# Mutations at the interface of a DarP minibinder

The target was the dual-action ribosomal maturation protein DarP from Ectopseudomonas mendocina.

Target sequence: MSDSYDDFSLEKSKSQVKRELHALQDLGERLTTLKADLLAKLPLTDALRRALAEAPKHTANAARKRHIQFIGKLMREQDIEAILALIDQVDSSTREYNERFHALERWRDRLIGEGDSALEGFVELYPDADRQHLRGLIRHAQHEAAHNKPPAAARKVFKYIRELDEIQRGLR

Starting binder sequence: NAAAELERALDLADRAVDEGASPSDFFEVLRFFIKLRGVGMTPEQRRRFRRFLRGLRRARERAARQ

Computed backbone of the complex, before any changes:
């Protein structure tokens, strides 16, 4: 048991160290793309802050690769969990915003394409919607599309439903 | 598709925590999350991700005591 186990453990340890280094290099490279105001919030050592500030100076591929490897080594001493949690918070908030934006775009297209049936479904989700106002915008947008006019009413439909969504979510 | 890849990464993360995986296994799963930039998490997915981060800390602490 012990001798075979010891050899197997050493082999795993070398592979484990390589995997850790690659993940830390990937994370360190991600940090080089963050805005300064986010970086200021992260619990980074001074050495890492200086290394991140110097990253843009390394424009040749080989020099940049060496610098990312250096950053990866500095990452070993950082509070990895705090860094990852803050990056995730920023990415999740941006993604949630984009998903809601695209969901509203899909609602706009459904309202214009399906008319009153989509409007009834929309009002169930947004009961404060002014049905007459929205129906008027939808009919105007349908008229513009049928006559190959610029989609001014479609933009107004989107603006209105976005305002309703923002109010309902407490953002206005 | 990024949403399916996120859910697969979270499933792997849950298993790593449940099994008390090695630090290297945790770091392999972490690489999937780093590559999924711009993919939003629901509140439930964020709780699973934070559980994964706590598991990573515990795995690293166990390895350091050896």
């Amino acid at each position: 048991m012990s001798d075979s186990y010891d050899d197997f453990s050493l082999e795993k340890s070398k592979s484990q160290v390589k995997r850790e280094l690659h993940a830390l290099q990937d994370l360190g490279e991600r940090l080089t793309t963050l805005k300064a105001d986010l970086l200021a919030k992260l619990p980074l050592t001074d050495a890492l802050r200086r290394a991140l500030a110097e990253a843009p100076k390394h424009t040749a591929n080989a020099a940049r690769k060496r610098h990312i490897q250096f950053i990866g080594k500095l990452m070993r001493e950082q509070d990895i969990e705090a860094i990852l949690a803050l990056i995730d918070q920023v990415d999740s908030s941006t993604r949630e915003y984009n998903e809601r934006f695209h969901a509203l775009e899909r609602w706009r297209d459904r309202l214009i394409g399906e008319g009153d049936s989509a409007l009834e479904g929309f009002v169930e989700l947004y009961p404060d919607a002014d049905r007459q106002h929205l129906r008027g915008l939808i009919r105007h947008a349908q008229h513009e599309a049928a006559h190959n006019k610029p989609p001014a009413a479609a933009r107004k439909v989107f603006k209105y439903i976005r305002e309703l969504d923002e109010i309902q979510r407490g953002l206005r | 598709n990024a949403a399916a890849e996120l859910e697969r990464a979270l499933d792997l993360a849950d298993r790593a925590v449940d099994e008390g995986a090695s630090p290297s296994d945790f770091f392999e799963v972490l690489r999937f999350f780093i590559k999924l930039r711009g993919v939003g998490m629901t509140p439930e997915q964020r709780r699973r991700f934070r559980r994964f981060l706590r598991g990573l800390r515990r795995a690293r602490e166990r390895a350091a005591r050896q």

All structures and effects on binding described here came from computation rather than measurement.

## Along binder helix 2

Introducing I34T into the binder decreased its predicted affinity for the target. In helix 2, I34 had rested against target D26 and L27. Threonine is smaller and more polar and may have covered that patch less well, but the candidate could not be placed reliably, so its contacts were unknown.

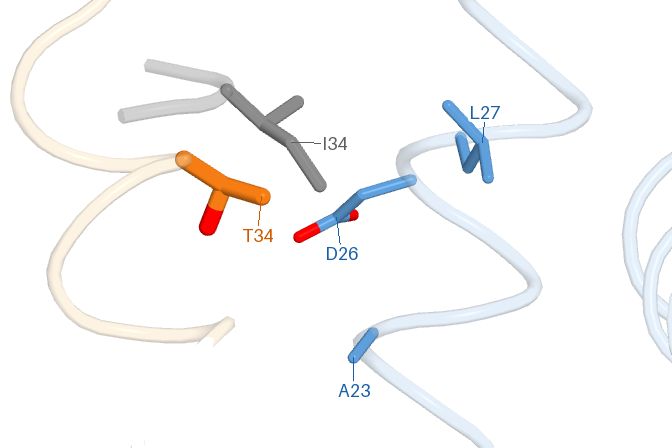
I34T near target A23, D26 and L27, with the old side chain gray, the new one orange and target residues blue. These views use one predicted model apiece and draw its polar contacts as dashes; the text counts only contacts that most of the models share.

The next candidate carried F27R, and the predicted outcome was a steep decline in binding. Binder F27 had lain against target E20, A23 and L24, whereas the arginine variant found no dependable binding position. A charged group was probably a poor substitute for a ring on this partly nonpolar surface. The starting design remained the running best.

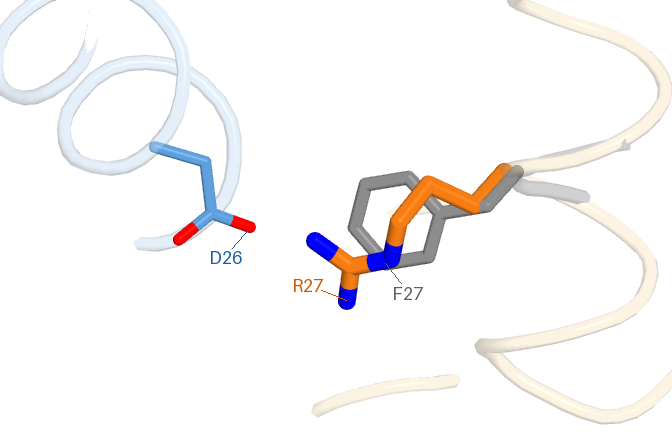
F27R near target D26, with the old binder laid onto the new pose.

The modelled interface for E28D was better than that of the running best. Aspartate, one carbon shorter, kept the salt bridge to target R19 but no longer packed against it. In helix 3, binder R50 gained contact with target A85 and a salt bridge to target D88, so the benefit may have come from a small adjustment across the interface. E28D was carried forward.

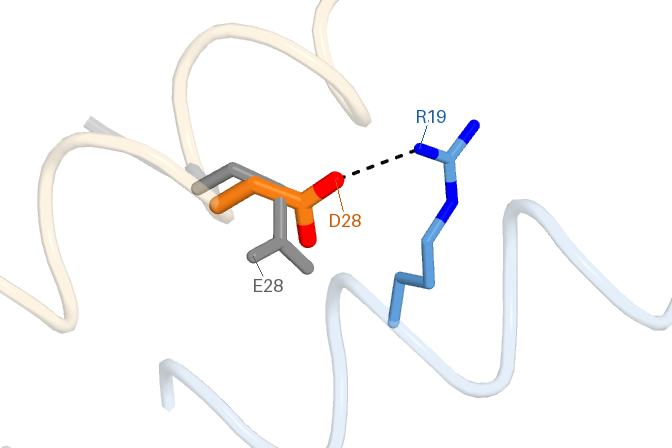
E28D beside target R19.

## Across binder helices 2 and 3

According to the prediction, the I34T+R50Y+R57K variant bound about as well as the running best. Binder T34 had no steady contact, and K57 stayed against target E81 without arginine's salt bridges to target D79 and E81. Binder Y50 exchanged the salt bridge to target D88 for packing and a hydrogen bond. Gains and losses may have cancelled, and the combination was not kept.

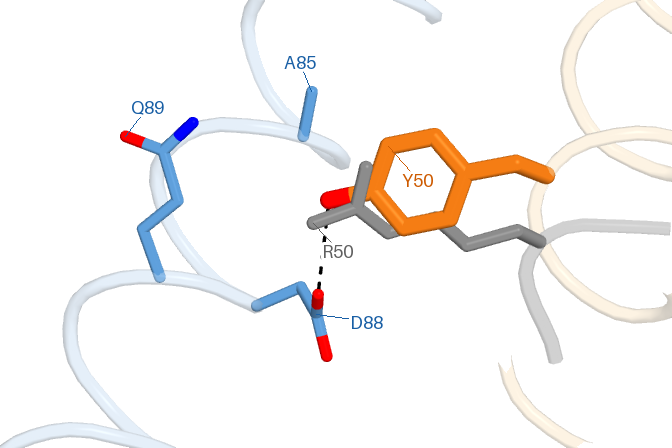
R50Y with target A85, D88 and Q89.

Per the model, R31S+F49Y+R50Y boosted affinity for the target. Binder R31 had contacted target H22 and A23 and paired with target D26, while serine only grazed A23. Binder Y49 lay against target D88, as phenylalanine had. Binder Y50 again covered target A85 and D88 and hydrogen-bonded to the latter, a dual role suited to a ring bearing a hydroxyl. No single mutation could be credited, and all three joined the running best.

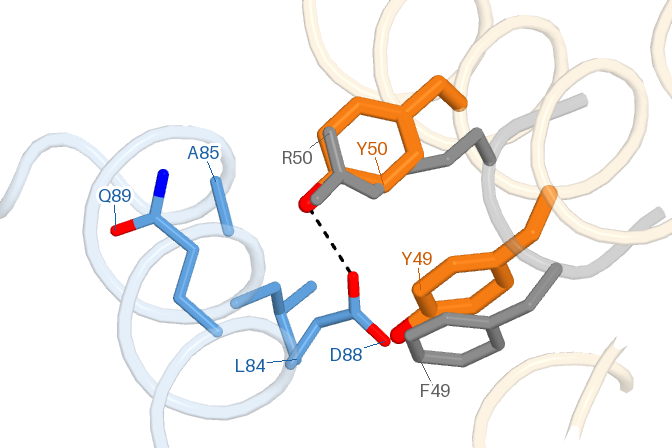
R50Y and F49Y with target L84, A85, D88 and Q89.

Introducing F27Y+D28Q+I34Q sharply decreased predicted affinity. In the running best, F27 had touched target E20 and L24, D28 had paired with target R19, and I34 had touched target L27. Removing a charge while making two nonpolar side chains more polar may have been too disruptive, but without a reliable structure the cause was unresolved. The candidate was dropped.

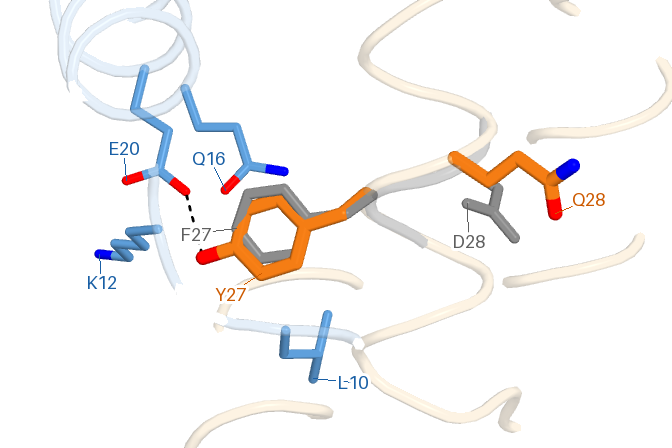
F27Y and D28Q near target L10, K12, Q16 and E20, with the old binder laid onto the new pose.

With R60L in helix 3, the predicted outcome was essentially no change. Leucine gave up arginine's hydrogen bonds to the backbone of target R76 and Q78 but still met target I80, and binder R54 gained contact with target E81. Those hydrogen bonds therefore appeared dispensable, although the running best retained R60.

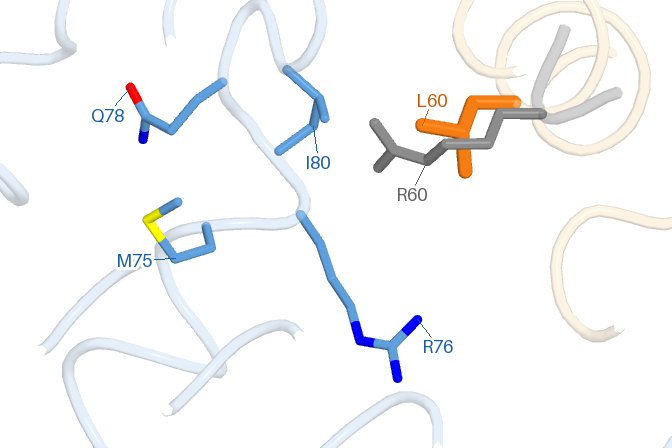
R60L with target M75, R76, Q78 and I80.

The modelled interface for I34T, now made on the updated binder, was slightly better than that of the running best. Isoleucine had touched target L27 and threonine made no lasting contact, so the contacts did not explain the gain. Because the same mutation had hurt the starting design, its effect seemed to depend on the mutations adopted since. It was carried forward.

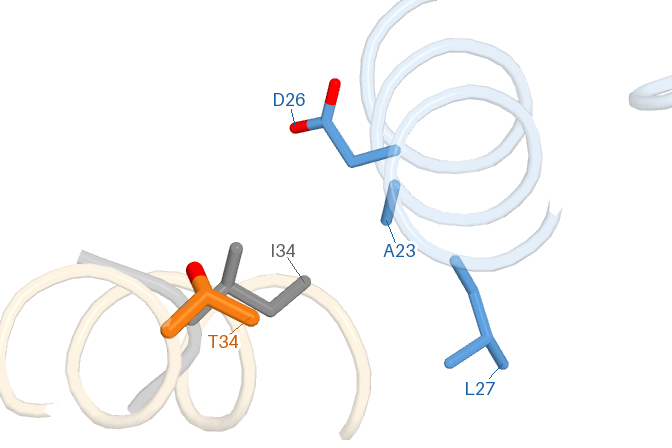
I34T with target A23, D26 and L27.

## Binder helix 3 and target residues 76 to 88

According to the prediction, the R57K variant bound much like the running best. Lysine preserved both the salt bridges to target D79 and E81 and the packing against E81, suggesting that either long, positive side chain suited this acidic patch. Arginine was retained.

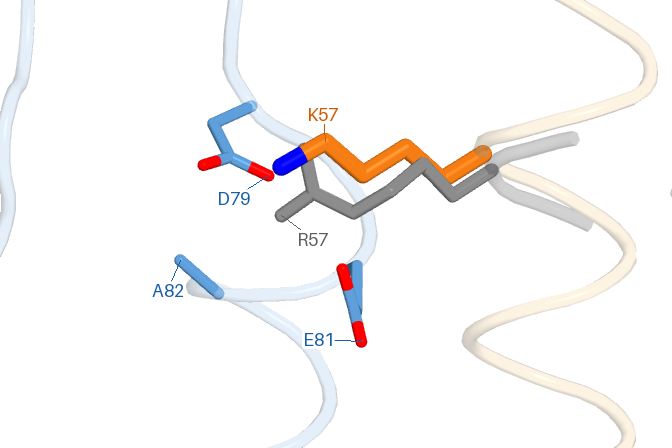
R57K with target D79, E81 and A82.

Per the model, R60Y greatly lowered affinity. Binder R60 had reached target I80 and the backbone of target R76 and Q78, but the tyrosine variant had no trustworthy placement and was set aside. Since leucine had been tolerated without those backbone hydrogen bonds, the rigid, bulky ring was the likelier problem.

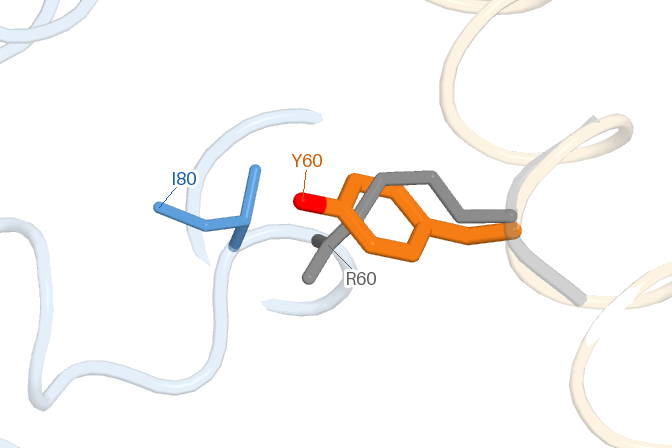
R60Y near target I80, with the old binder laid onto the new pose.

Introducing Y50W caused a large decrease in predicted affinity. Tryptophan still touched target A85 and hydrogen-bonded to target D88, but lost tyrosine's packing against D88 and its hydrogen bond to the A85 backbone. Binder S24 also lost contact with target Q16 and E20. The site appeared to favor tyrosine's shape and hydroxyl over a larger ring, and the binder kept Y50.

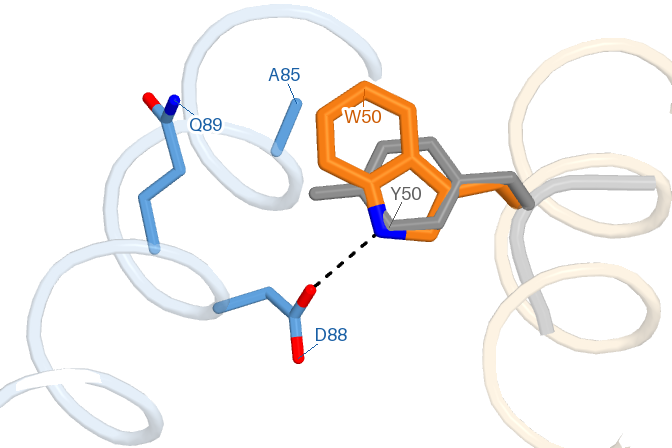
Y50W with target A85, D88 and Q89.

The next mutation was R57F, and the predicted outcome was a decline. Arginine's salt bridges to target D79 and E81 disappeared, and the binder sat differently, with phenylalanine against target E20, L24 and I80. Unable to pair with the acids, the ring may have favored a more nonpolar site. It was not adopted.

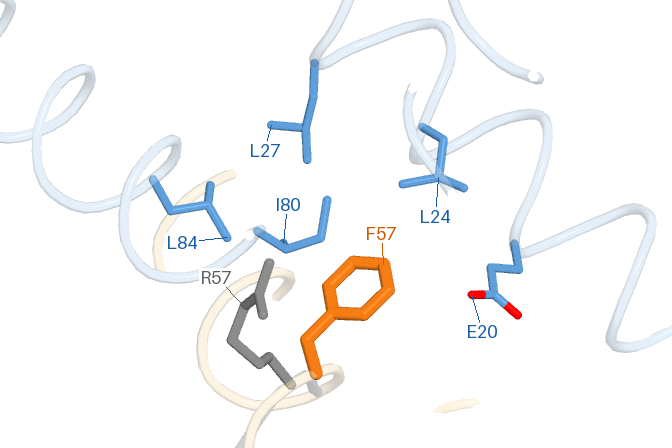
R57F with target E20, L24, L27, I80 and L84, with the old binder laid onto the new pose.

## The beginning of binder helix 2

The modelled interface for F27I was worse than that of the running best. Isoleucine reached target E20 and L24 but not A23, and binder Y49 lost contact with target D88. New contacts from binder S24 and D28 to target Q16 apparently did not compensate. The branched side chain probably covered this surface less well than a flat ring, and the binder kept F27.

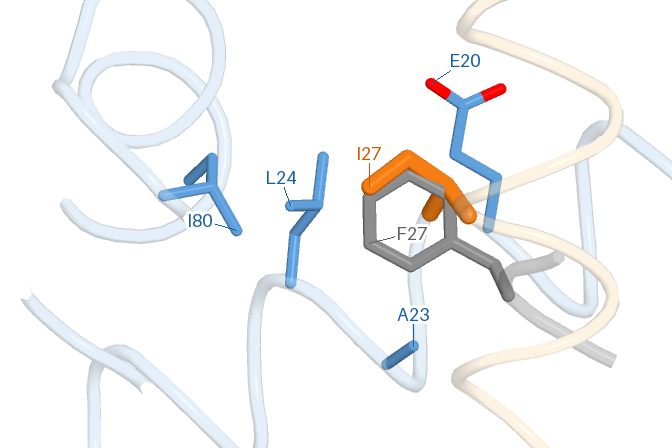
F27I with target E20, A23, L24 and I80.

According to the prediction, the S24Y variant probably bound less well than the running best. Serine had touched target Q16 and hydrogen-bonded to target E20. Tyrosine spread over target K12, Q16, V17 and E20 and hydrogen-bonded to K12 instead, while binder R37 lost contact with target D91. These contacts gave no clear explanation, but the wider footprint brought no predicted benefit, and serine stayed.

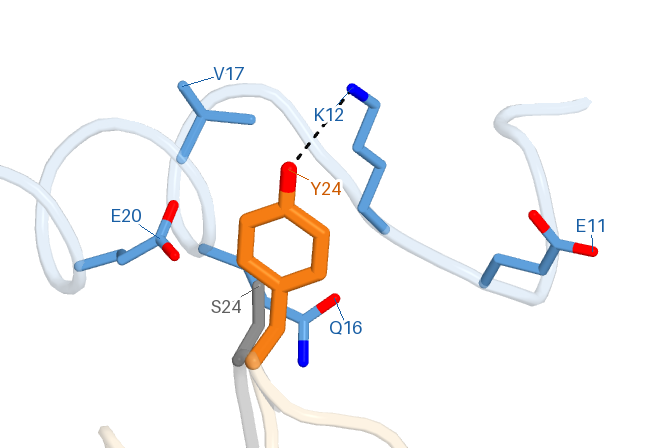
S24Y with target E11, K12, Q16, V17 and E20.

Per the model, F27Y did not appreciably alter affinity. Tyrosine lay against target E20, A23 and L24 just as phenylalanine had. Set beside the arginine and isoleucine results, this suggested that the aromatic ring mattered and that an added hydroxyl was tolerated. The running best was unchanged.

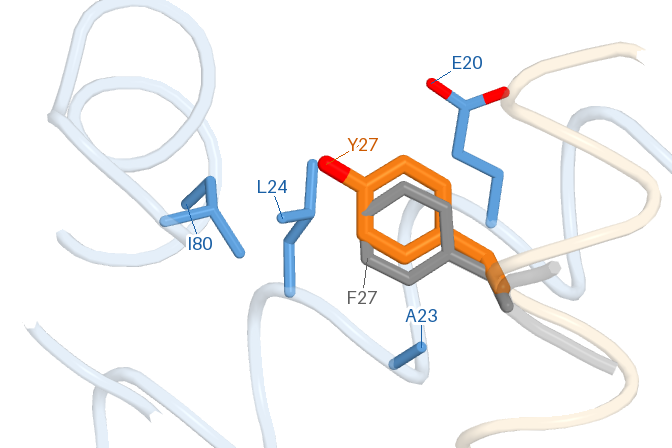
F27Y with target E20, A23, L24 and I80.

## The binder loop between helices 2 and 3

Introducing R37D into the loop greatly decreased predicted affinity. Arginine had touched target D91 while sitting near the like charge of target R30. Aspartate instead brought a negative charge close to target D91, and binder R57 lost its salt bridges to target D79 and E81, although binder R60 gained one to E81. Repulsion between the acids plausibly contributed, and the mutation was discarded.

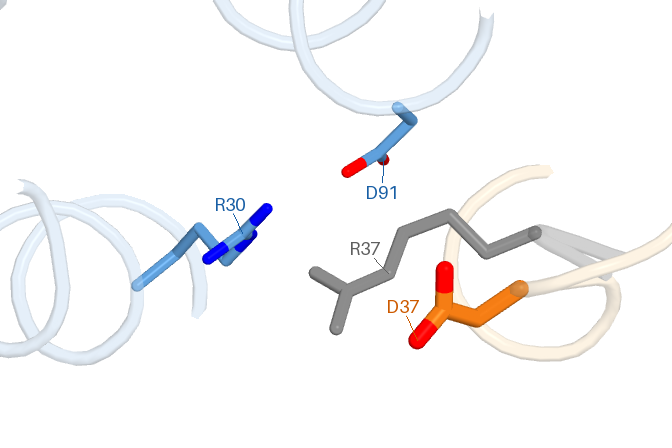
R37D with target R30 and D91.

The same position was then changed by R37L, and the predicted outcome was an improvement. Leucine settled against target R30, with a backbone hydrogen bond between the two residues. Binder T34 now contacted target D26, L27 and R30, although binder S24 lost its hydrogen bond to target E20 and binder L30 left target L84. An uncharged side chain probably let the loop fit between the target's opposite charges without repelling either. R37L was carried forward.

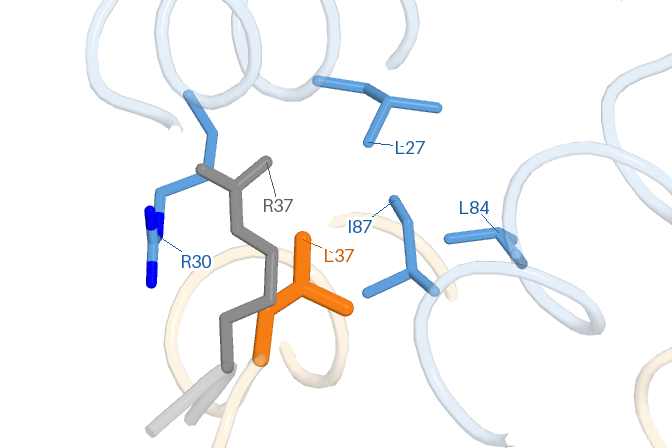
R37L with target L27, R30, L84 and I87, with the old binder laid onto the new pose.

The modelled interface for G40P was about equal to that of the running best. Glycine had only brushed target R95, whereas proline rested against it, but binder R46 lost a hydrogen bond to target S92. The two effects may have offset each other, and glycine was retained.

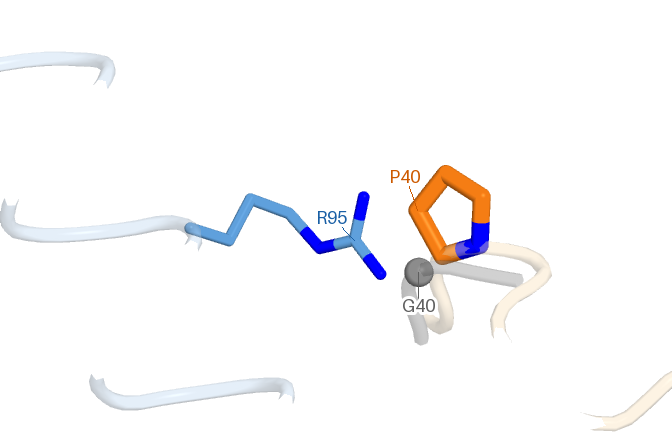
G40P beside target R95.

## The whole interface

The best design overall carried E28D+R31S+I34T+R37L+F49Y+R50Y. It was predicted to bind far better than the starting design, and its interface was modelled with confidence.

Final binder sequence: NAAAELERALDLADRAVDEGASPSDFFDVLSFFTKLLGVGMTPEQRRRYYRFLRGLRRARERAARQ

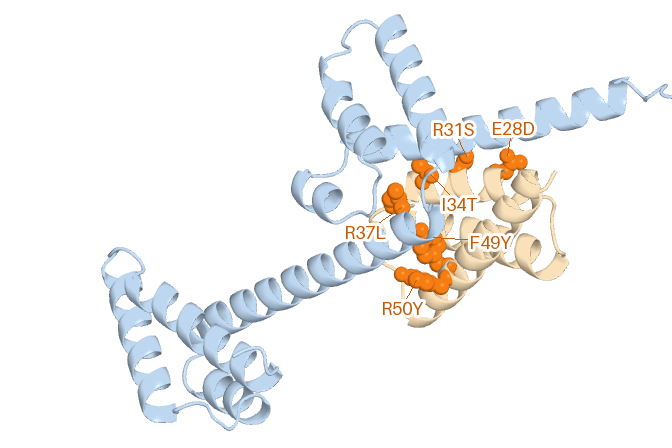
The whole final complex, with the target pale blue, the binder pale orange and side chains that differ from the start as orange spheres.

On binder helix 2, the predictions favored an aromatic ring at position 27 against target E20 and A23, and aspartate over glutamate at 28, which joined binder D25 in pairing with target R19. Threonine suited binder position 34 only in some backgrounds. In the loop, they favored uncharged leucine at 37 against target R30.

On binder helix 3, the predictions favored tyrosine at 50 against target A85 and D88, a positive side chain at 57 near target E81, and arginine or leucine at 60 against target I80. Binder R46 paired with target D88 and binder L53 covered target E81, L84 and A85, though neither was varied.

The predictions argued against arginine or isoleucine at binder position 27, a charge at 37 (especially aspartate), tryptophan at 50, phenylalanine at 57, tyrosine at 60 and probably tyrosine at 24. Overall, they favored side chains matched to the local shape and charge of DarP over added bulk.